Interviewer: How does an antibody grip a patch made mostly of loops and crowded with charged side chains that water already solvates well? That is the problem posed by this site on mouse RNA-binding protein 12B-A (Rbm12b1).

The target sequence is: FYVHLKNLSLNTNKRDLRNLFRDTDLTNDQIKFVYKDERRTRYAFVMFKNQKDYNTALGLHKTVLQYRPVLIDPVSR

The starting antibody Fv is: VH: QVQLVQSGAEVKKPGASVKVSCKGSGYQFTDFAMYWVRQAPGQRLEWIGDINPSSGMTKYNQKFKGRVTLTVDISASTAYMELSSLRSEDTAVYYCARDEGYYDAFDIWGQGTLVTVSS VL: DVVMTQSPLSLPVTPGEPASISCRSSQSLVYSDDNTYLNWYLQKPGQSPQLLIYGVSNRFSGVPDRFSGSGSGTDFTLKISRVEAEDVGVYYCMQGTRYPYTFGQGTKVEIK

Co-folded model of the target and the binder:
């Protein structure tokens, strides 16, 4: 179960994302920041191990993190 | 309001260096990469390099290898571009520009700094 | 380096007429993330460049809907459906897919 995070602050780290998704069972190895040419982008992928956590994460769509509303979309392969 | 304000015009002799400042205001300075672009008279825009203010990571156009240095002062919300070993071909308007975060597109530009290199 | 070639380089127009500017890249601008890093800027006389279109076809905030972008791969077009006097200036395409990032030569749009 994957979500695509968009509009992240370039200052956002994995601890910030674990706190955003604190109602889920999320560890750092489930979080992958997207890079272009070795530079951080505003994108990340997060894998959730079950449907409940995945649905919880989608429900946080547009939550403000570091002054930016985080966009959270389902990933269709 | 979001602004980038650059330092004033400079006149330099060949072989000298120039350091242009770019002060950002009205936004979270470390949340946006800063790009530097120049435009010689009657010429196209030319990418010089960029810096991520939070990490200090830089990328440079190899055309300027060894002559350009990009830095930031986070506490002053200011980016700097230093170009050394100036030549007459370096006469141009130098811009700073903020990356909006998608498609490496620049949404806010400074007013430009004319650097004139003459004997 | 990716070469960006614009045509025409000079485009005199009558107000109210459509305008079309071509931008061609020497290599595909599709990055490994399936995004196309092709952007358009307008530099009005005496001003800094301003963003018009990003990612081929997305209008930047505040840009009038008479501006549209299209294209794919290596062939891109900026269209102005009805040119207004405020649209004069030099239009640049830019690629951000591969270092070094490069711009087209510019297309000067002016009122005849």
């Amino acid at each position: 179960f994957y979500v695509h995070l968009k509009n992240l602050s370039l200052n956002t780290n994995k601890r910030d994302l674990r706190n955003l998704f604190r109602d889920t069972d999320l560890t750092n190895d489930q979080i992958k920041f997207v890079y272009k040419d070795e530079r951080r982008t505003r994108y990340a992928f997060v894998m959730f191990k079950n449907q409940k956590d995945y649905n919880t994460a989608l429900g946080l769509h547009k939550t403000v993190l570091q002054y930016r509303p985080v966009l959270i979309d389902p990933v269709s392969r | 309001q979001v602004q980038l304000v650059q330092s004033g015009a400079e006149v330099k002799k060949p072989g000298a260096s120039v350091k242009v400042s770019c002060k950002g205001s009205g936004y979270q300075f470390t949340d946006f990469a800063m790009y530097w672009v120049r435009q010689a008279p009657g010429q196209r825009l030319e990418w010089i390099g960029d810096i991520n203010p939070s990490s200090g990571m830089t990328k440079y156009n190899q055309k300027f290898k060894g002559r350009v240095t990009l830095t930031v002062d986070i506490s002053a919300s200011t980016a700097y571009m230093e170009l050394s070993s100036l030549r007459s071909e370096d006469t141009a308007v130098y811009y700073c520009a903020r990356d909006e975060g998608y498609y490496d597109a620049f949404d806010i530009w400074g007013q430009g700094t004319l650097v004139t290199v003459s004997s | 380096d990716v070469v960006m070639t614009q045509s025409p380089l000079s485009l005199p127009v009558t107000p109210g007429e459509p305008a079309s500017i071509s931008c061609r890249s020497s290599q595909s601008l599709v990055y490994s993330d399936d995004n196309t890093y092709l952007n358009w800027y307008l530099q009005k006389p005496g001003q800094s460049p301003q963003l018009l279109i990003y990612g081929v076809s997305n209008r930047f905030s505040g840009v009038p809907d008479r501006f549209s972008g299209s294209g794919s791969g290596t062939d891109f077009t900026l269209k102005i459906s009805r040119v207004e006097a405020e649209d004069v200036g030099v239009y640049y395409c830019m690629q951000g897919t591969r270092y070094p990032y490069t711009f087209g030569q510019g297309t000067k749009v002016e009122i005849k």

Designer: Every structure and outcome here is a model's prediction, with no experiment behind it. Numbering runs sequentially along each chain. H: and L: mark the antibody's heavy and light chains, and target residues have no prefix.

At the start, H:D31 forms salt bridges with R42 and R68, H:D50 with R39, and H:D104 with K36 and R39. Two tyrosines, L:Y31 and L:Y37, rest against K36.

Interviewer: With that as the current lead, what does H:Q28R+H:F32H do?

Designer: It is predicted to bind worse. In CDR-H1, H:Q28 lies against Y67, while H:F32 grazes L10, R42 and R68. Adding an arginine near this basic patch may be unfavorable, but the new pose is too uncertain to separate the swaps.

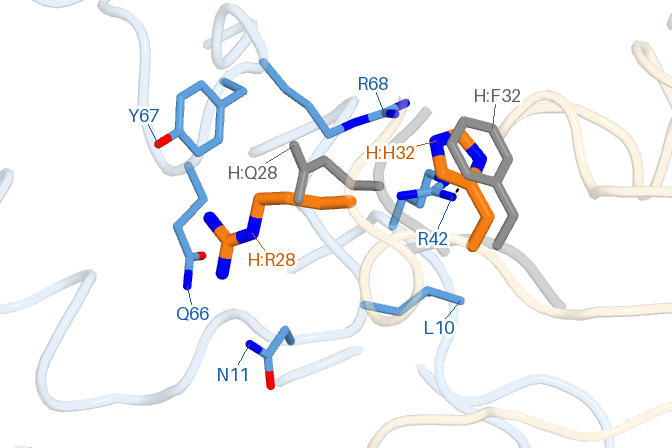
H:Q28R+H:F32H with L10, R42, Y67 and R68, showing old side chains in gray, new ones in orange and target residues in blue. Dashes in these pictures mark polar contacts in a single prediction; the text goes by what most predictions agree on, which may be fewer bonds.

Interviewer: And H:Q28W+H:D31T+H:Y35Q?

Designer: Computed binding goes down. Besides its salt bridges, H:D31 hydrogen-bonds to S9 and the L10 backbone, and H:Y35 hydrogen-bonds to R39. Threonine cannot replace aspartate's charge, a plausible cost, though none of the new side chains can be placed reliably.

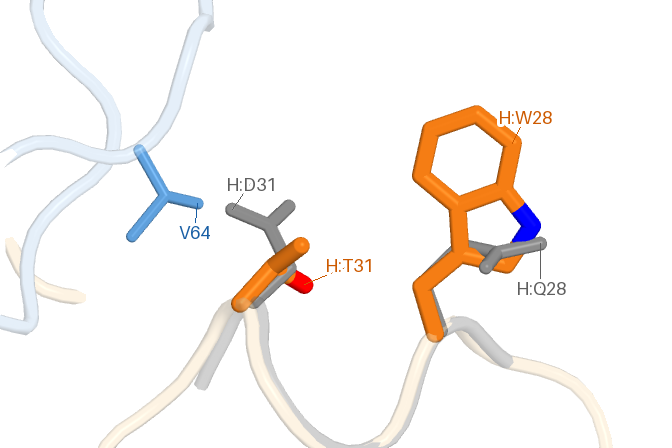
H:D31T and H:Q28W with V64, the old binder overlaid on the new pose.

Interviewer: How does H:F32Q+H:D104W+L:Y31K fare?

Designer: This design is predicted to bind worse. It removes the CDR-H3 acid that pairs with K36 and R39, and puts a positive charge where a CDR-L1 ring meets K36. Either could hurt, as could losing the H:F32 ring, but the resulting geometry is unclear.

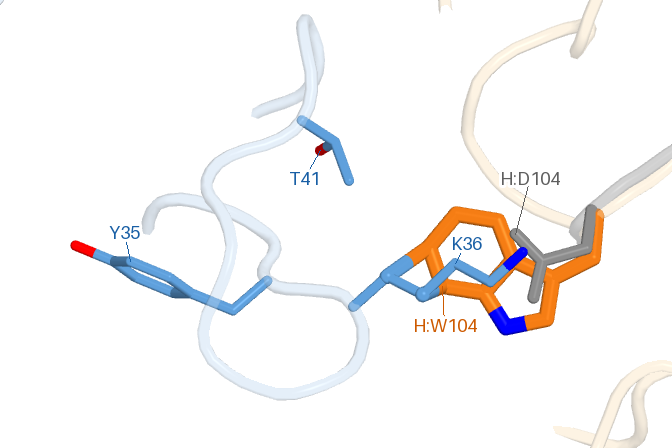
H:D104W with target residues Y35, K36 and T41, the old binder overlaid on the new pose.

Interviewer: What about H:F32Y+H:Y35H+H:D50E?

Designer: Computed binding goes up, and this becomes the current lead. The hydroxyl of H:Y32 hydrogen-bonds to R68, which phenylalanine cannot do. H:H35 gives up the old hydrogen bond to R39 and has no steady target contact. In CDR-H2, the longer H:E50 keeps the salt bridge to R39, and H:D99 gains one too. Both arginines may be better accommodated, but no single swap can take the credit.

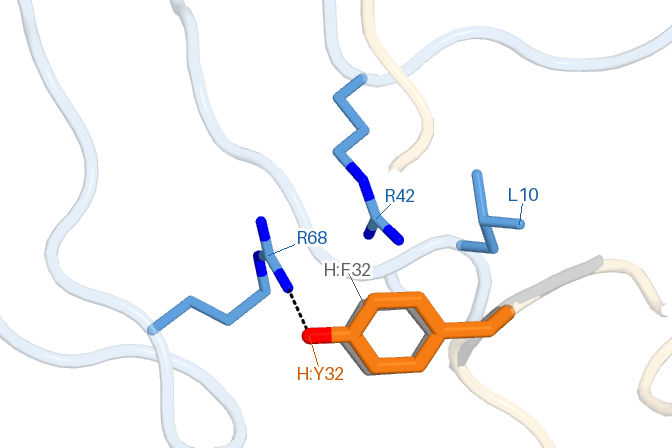
H:F32Y with L10, R42 and R68.

Interviewer: From there, what happens with H:Y32F+H:E50D+H:G101F?

Designer: It is predicted to bind far worse. Two swaps restore starting residues, removing the hydroxyl that reaches R68 and shortening the acid paired with R39. The third puts a ring on a CDR-H3 glycine that just brushes R42. Without a dependable pose, all three are suspects.

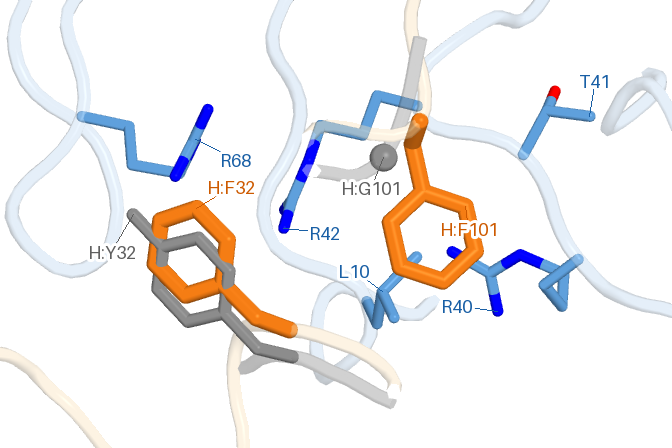
H:G101F and H:Y32F with L10, R40, T41, R42 and R68.

Interviewer: And H:D31T+H:M57P?

Designer: Computed binding goes down sharply. The charge facing R42 and R68 disappears again. H:M57 lies against E38, and proline there could also distort CDR-H2. These are inferences from the current lead's contacts, since the new arrangement is uncertain.

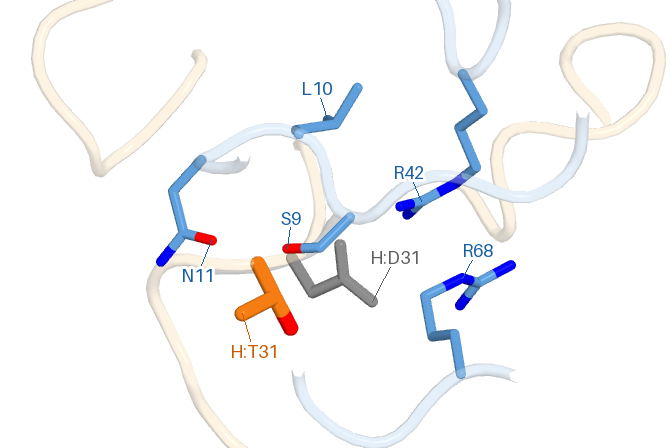
H:D31T with S9, L10, N11, R42 and R68.

Interviewer: What does H:Y32F+H:E50D+L:T97N give?

Designer: A design predicted to bind far worse, with no trustworthy pose. L:T97, in CDR-L3, only skims K36 and D37. The two reversions alter firmer contacts with R68 and R39, so they may matter more, though asparagine's own effect is unknown.

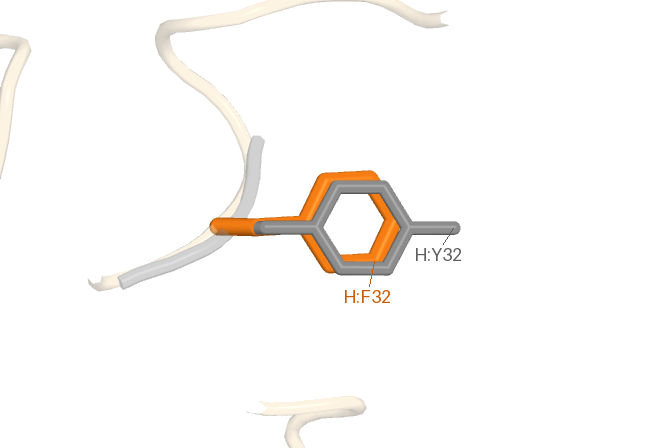
H:Y32F with the old binder overlaid on the new pose and no target residue near enough to draw.

Interviewer: How about H:Y32F+H:E50D+L:Y37W?

Designer: Computed binding drops a long way. L:Y37 supports K36 from CDR-L1, and the larger tryptophan may fit poorly there. Its placement is unresolved, however, and the reversions could account for the loss.

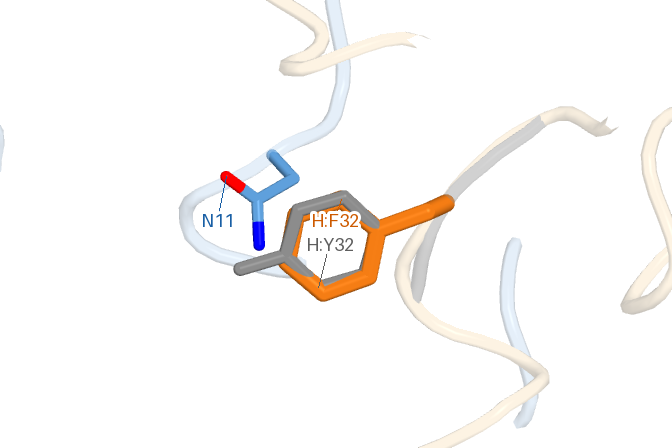
H:Y32F with N11, the old binder overlaid on the new pose.

Interviewer: And H:Y32F+H:E50D+L:Y37H?

Designer: It too is predicted to bind far worse. Histidine would offer K36 a smaller ring, though the pose is again unreliable. Four designs sharing H:Y32F+H:E50D all fall steeply with different third swaps. That points toward the shared pair, at least with H:H35 present, without telling us which member matters.

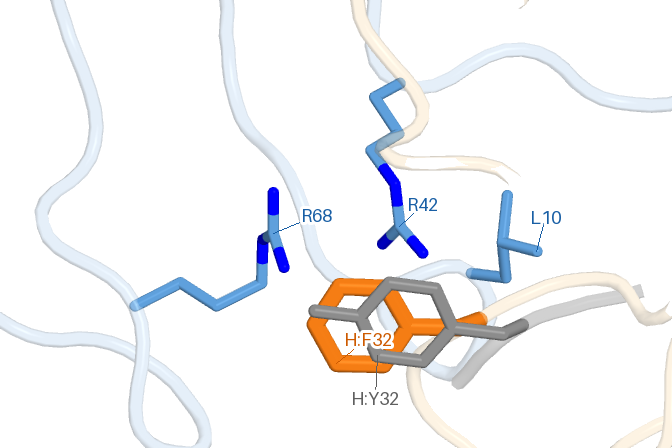
H:Y32F with L10, R42 and R68.

Interviewer: What does H:M57Y do alone?

Designer: It is predicted to bind better, and joins the current lead. Where methionine touches E38, tyrosine lies against both E38 and R39. Elsewhere, H:D31 gains packing against R68. Charged side chains have hydrocarbon stems, and a flat ring probably covers these better than flexible methionine does.

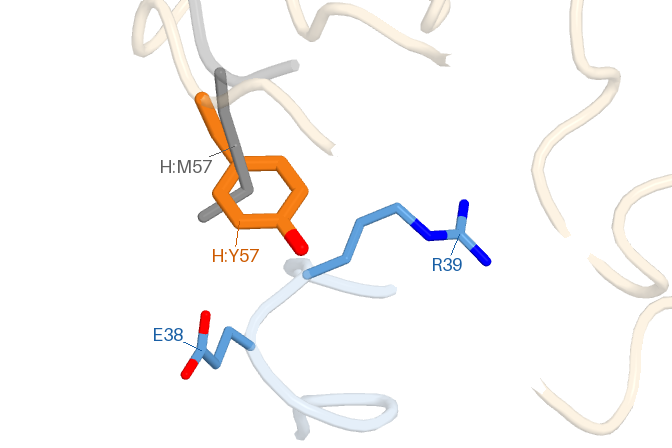
H:M57Y with E38 and R39.

Interviewer: And H:A33H?

Designer: Computed binding is about unchanged, so the current lead stays. In CDR-H1, alanine hardly reaches L10, whereas histidine settles against L10, R39 and R40, and H:E50 gains packing on R39. However, hydrogen bonds from the H:E100 backbone to R42 and from L:Y31 to D37 are lost. The gains and losses may cancel.

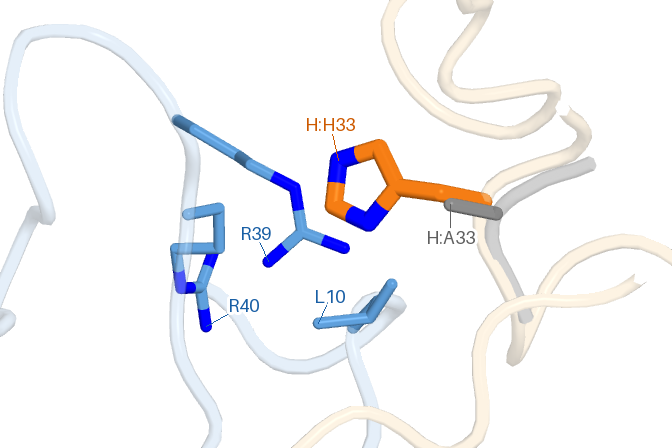
H:A33H with L10, R39 and R40.

Interviewer: How does L:T97W fare?

Designer: It is predicted to bind far worse. Threonine makes only glancing contact with K36, but its neighbor L:G96 hydrogen-bonds to that lysine through the backbone. Tryptophan may crowd this arrangement, although there is no reliable pose to show it.

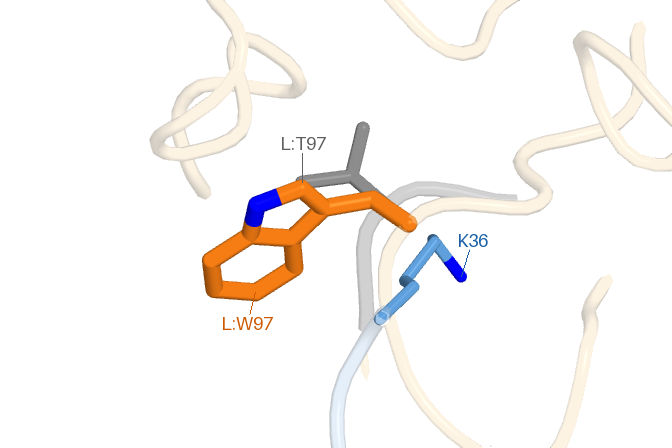
L:T97W with K36.

Interviewer: What about H:G101Y?

Designer: Computed binding goes down steeply. Glycine brushes R42, and tyrosine, for all its size, only grazes N7, R42 and R68. Meanwhile H:D31 loses its packing on R68, H:E100 its backbone hydrogen bond to R42, and H:Y102 its hydrogen bond to N7. Glycine probably permits a CDR-H3 shape that positions its neighbors.

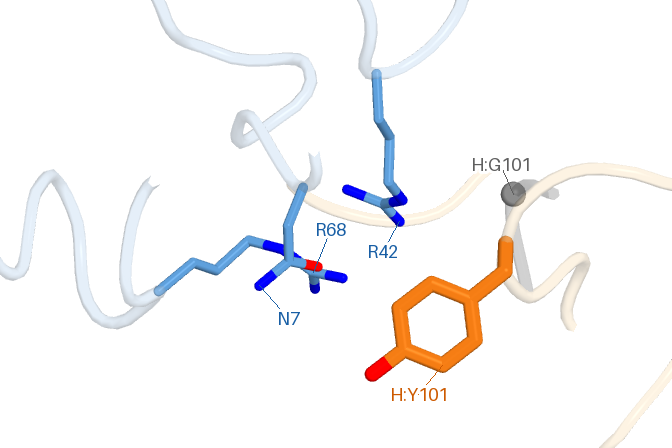
H:G101Y with N7, R42 and R68.

Interviewer: And H:A33Y?

Designer: This design is predicted to bind far better and becomes the current lead. In place of alanine's faint touch on L10, the ring rests against L10 and R39, and the tyrosine hydrogen-bonds to the R40 backbone. The H:E100 bond to R42 is lost, as with histidine, but the L:Y31 bond to D37 survives. Since histidine also adds packing, filling the space seems insufficient. Tyrosine's reach to the backbone, with less disruption elsewhere, may make the difference.

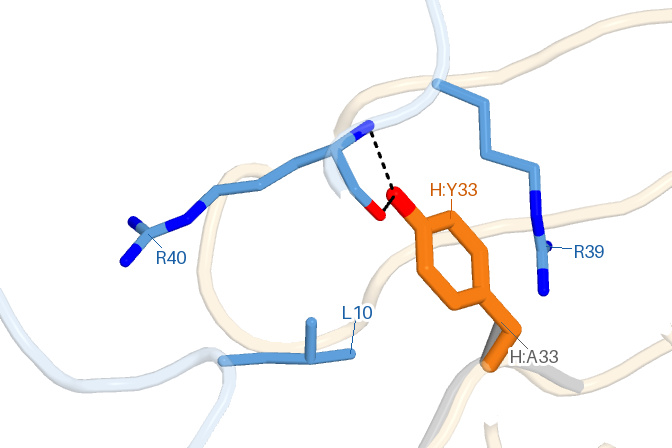
H:A33Y with L10, R39 and R40.

Interviewer: Which design ranks highest overall?

Designer: That one, carrying H:F32Y+H:A33Y+H:Y35H+H:D50E+H:M57Y. It is predicted to bind far better than the start, and its interface is modelled with confidence.

Its sequence is: VH: QVQLVQSGAEVKKPGASVKVSCKGSGYQFTDYYMHWVRQAPGQRLEWIGEINPSSGYTKYNQKFKGRVTLTVDISASTAYMELSSLRSEDTAVYYCARDEGYYDAFDIWGQGTLVTVSS VL: DVVMTQSPLSLPVTPGEPASISCRSSQSLVYSDDNTYLNWYLQKPGQSPQLLIYGVSNRFSGVPDRFSGSGSGTDFTLKISRVEAEDVGVYYCMQGTRYPYTFGQGTKVEIK

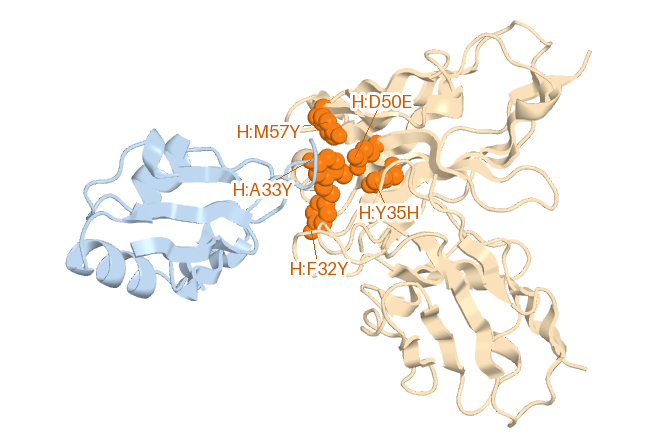
The whole final complex, with the target pale blue, the binder pale orange and side chains that differ from the start as orange spheres.

Interviewer: So what does this target want from a binder?

Designer: The predictions favor acids facing its basic residues: H:D31 for R42 and R68, H:E50 and H:D99 for R39, and H:D104 for K36 and R39. Around these they favor tyrosines that pack, hydrogen-bond or do both. Single swaps support H:Y33 and H:Y57, while H:Y32 and H:E50 are supported only in combination. H:Y102 engages N7, R42 and Y43, and L:Y31, L:Y37 and the L:G96 backbone hold K36.

They disfavor bulky rings in place of H:G101 or L:T97, and combinations that remove the acid at H:D31 or H:D104. Sparse contact does not guarantee spare room: a larger side chain is favored where it adds real contacts while leaving most of its neighbors' interactions intact.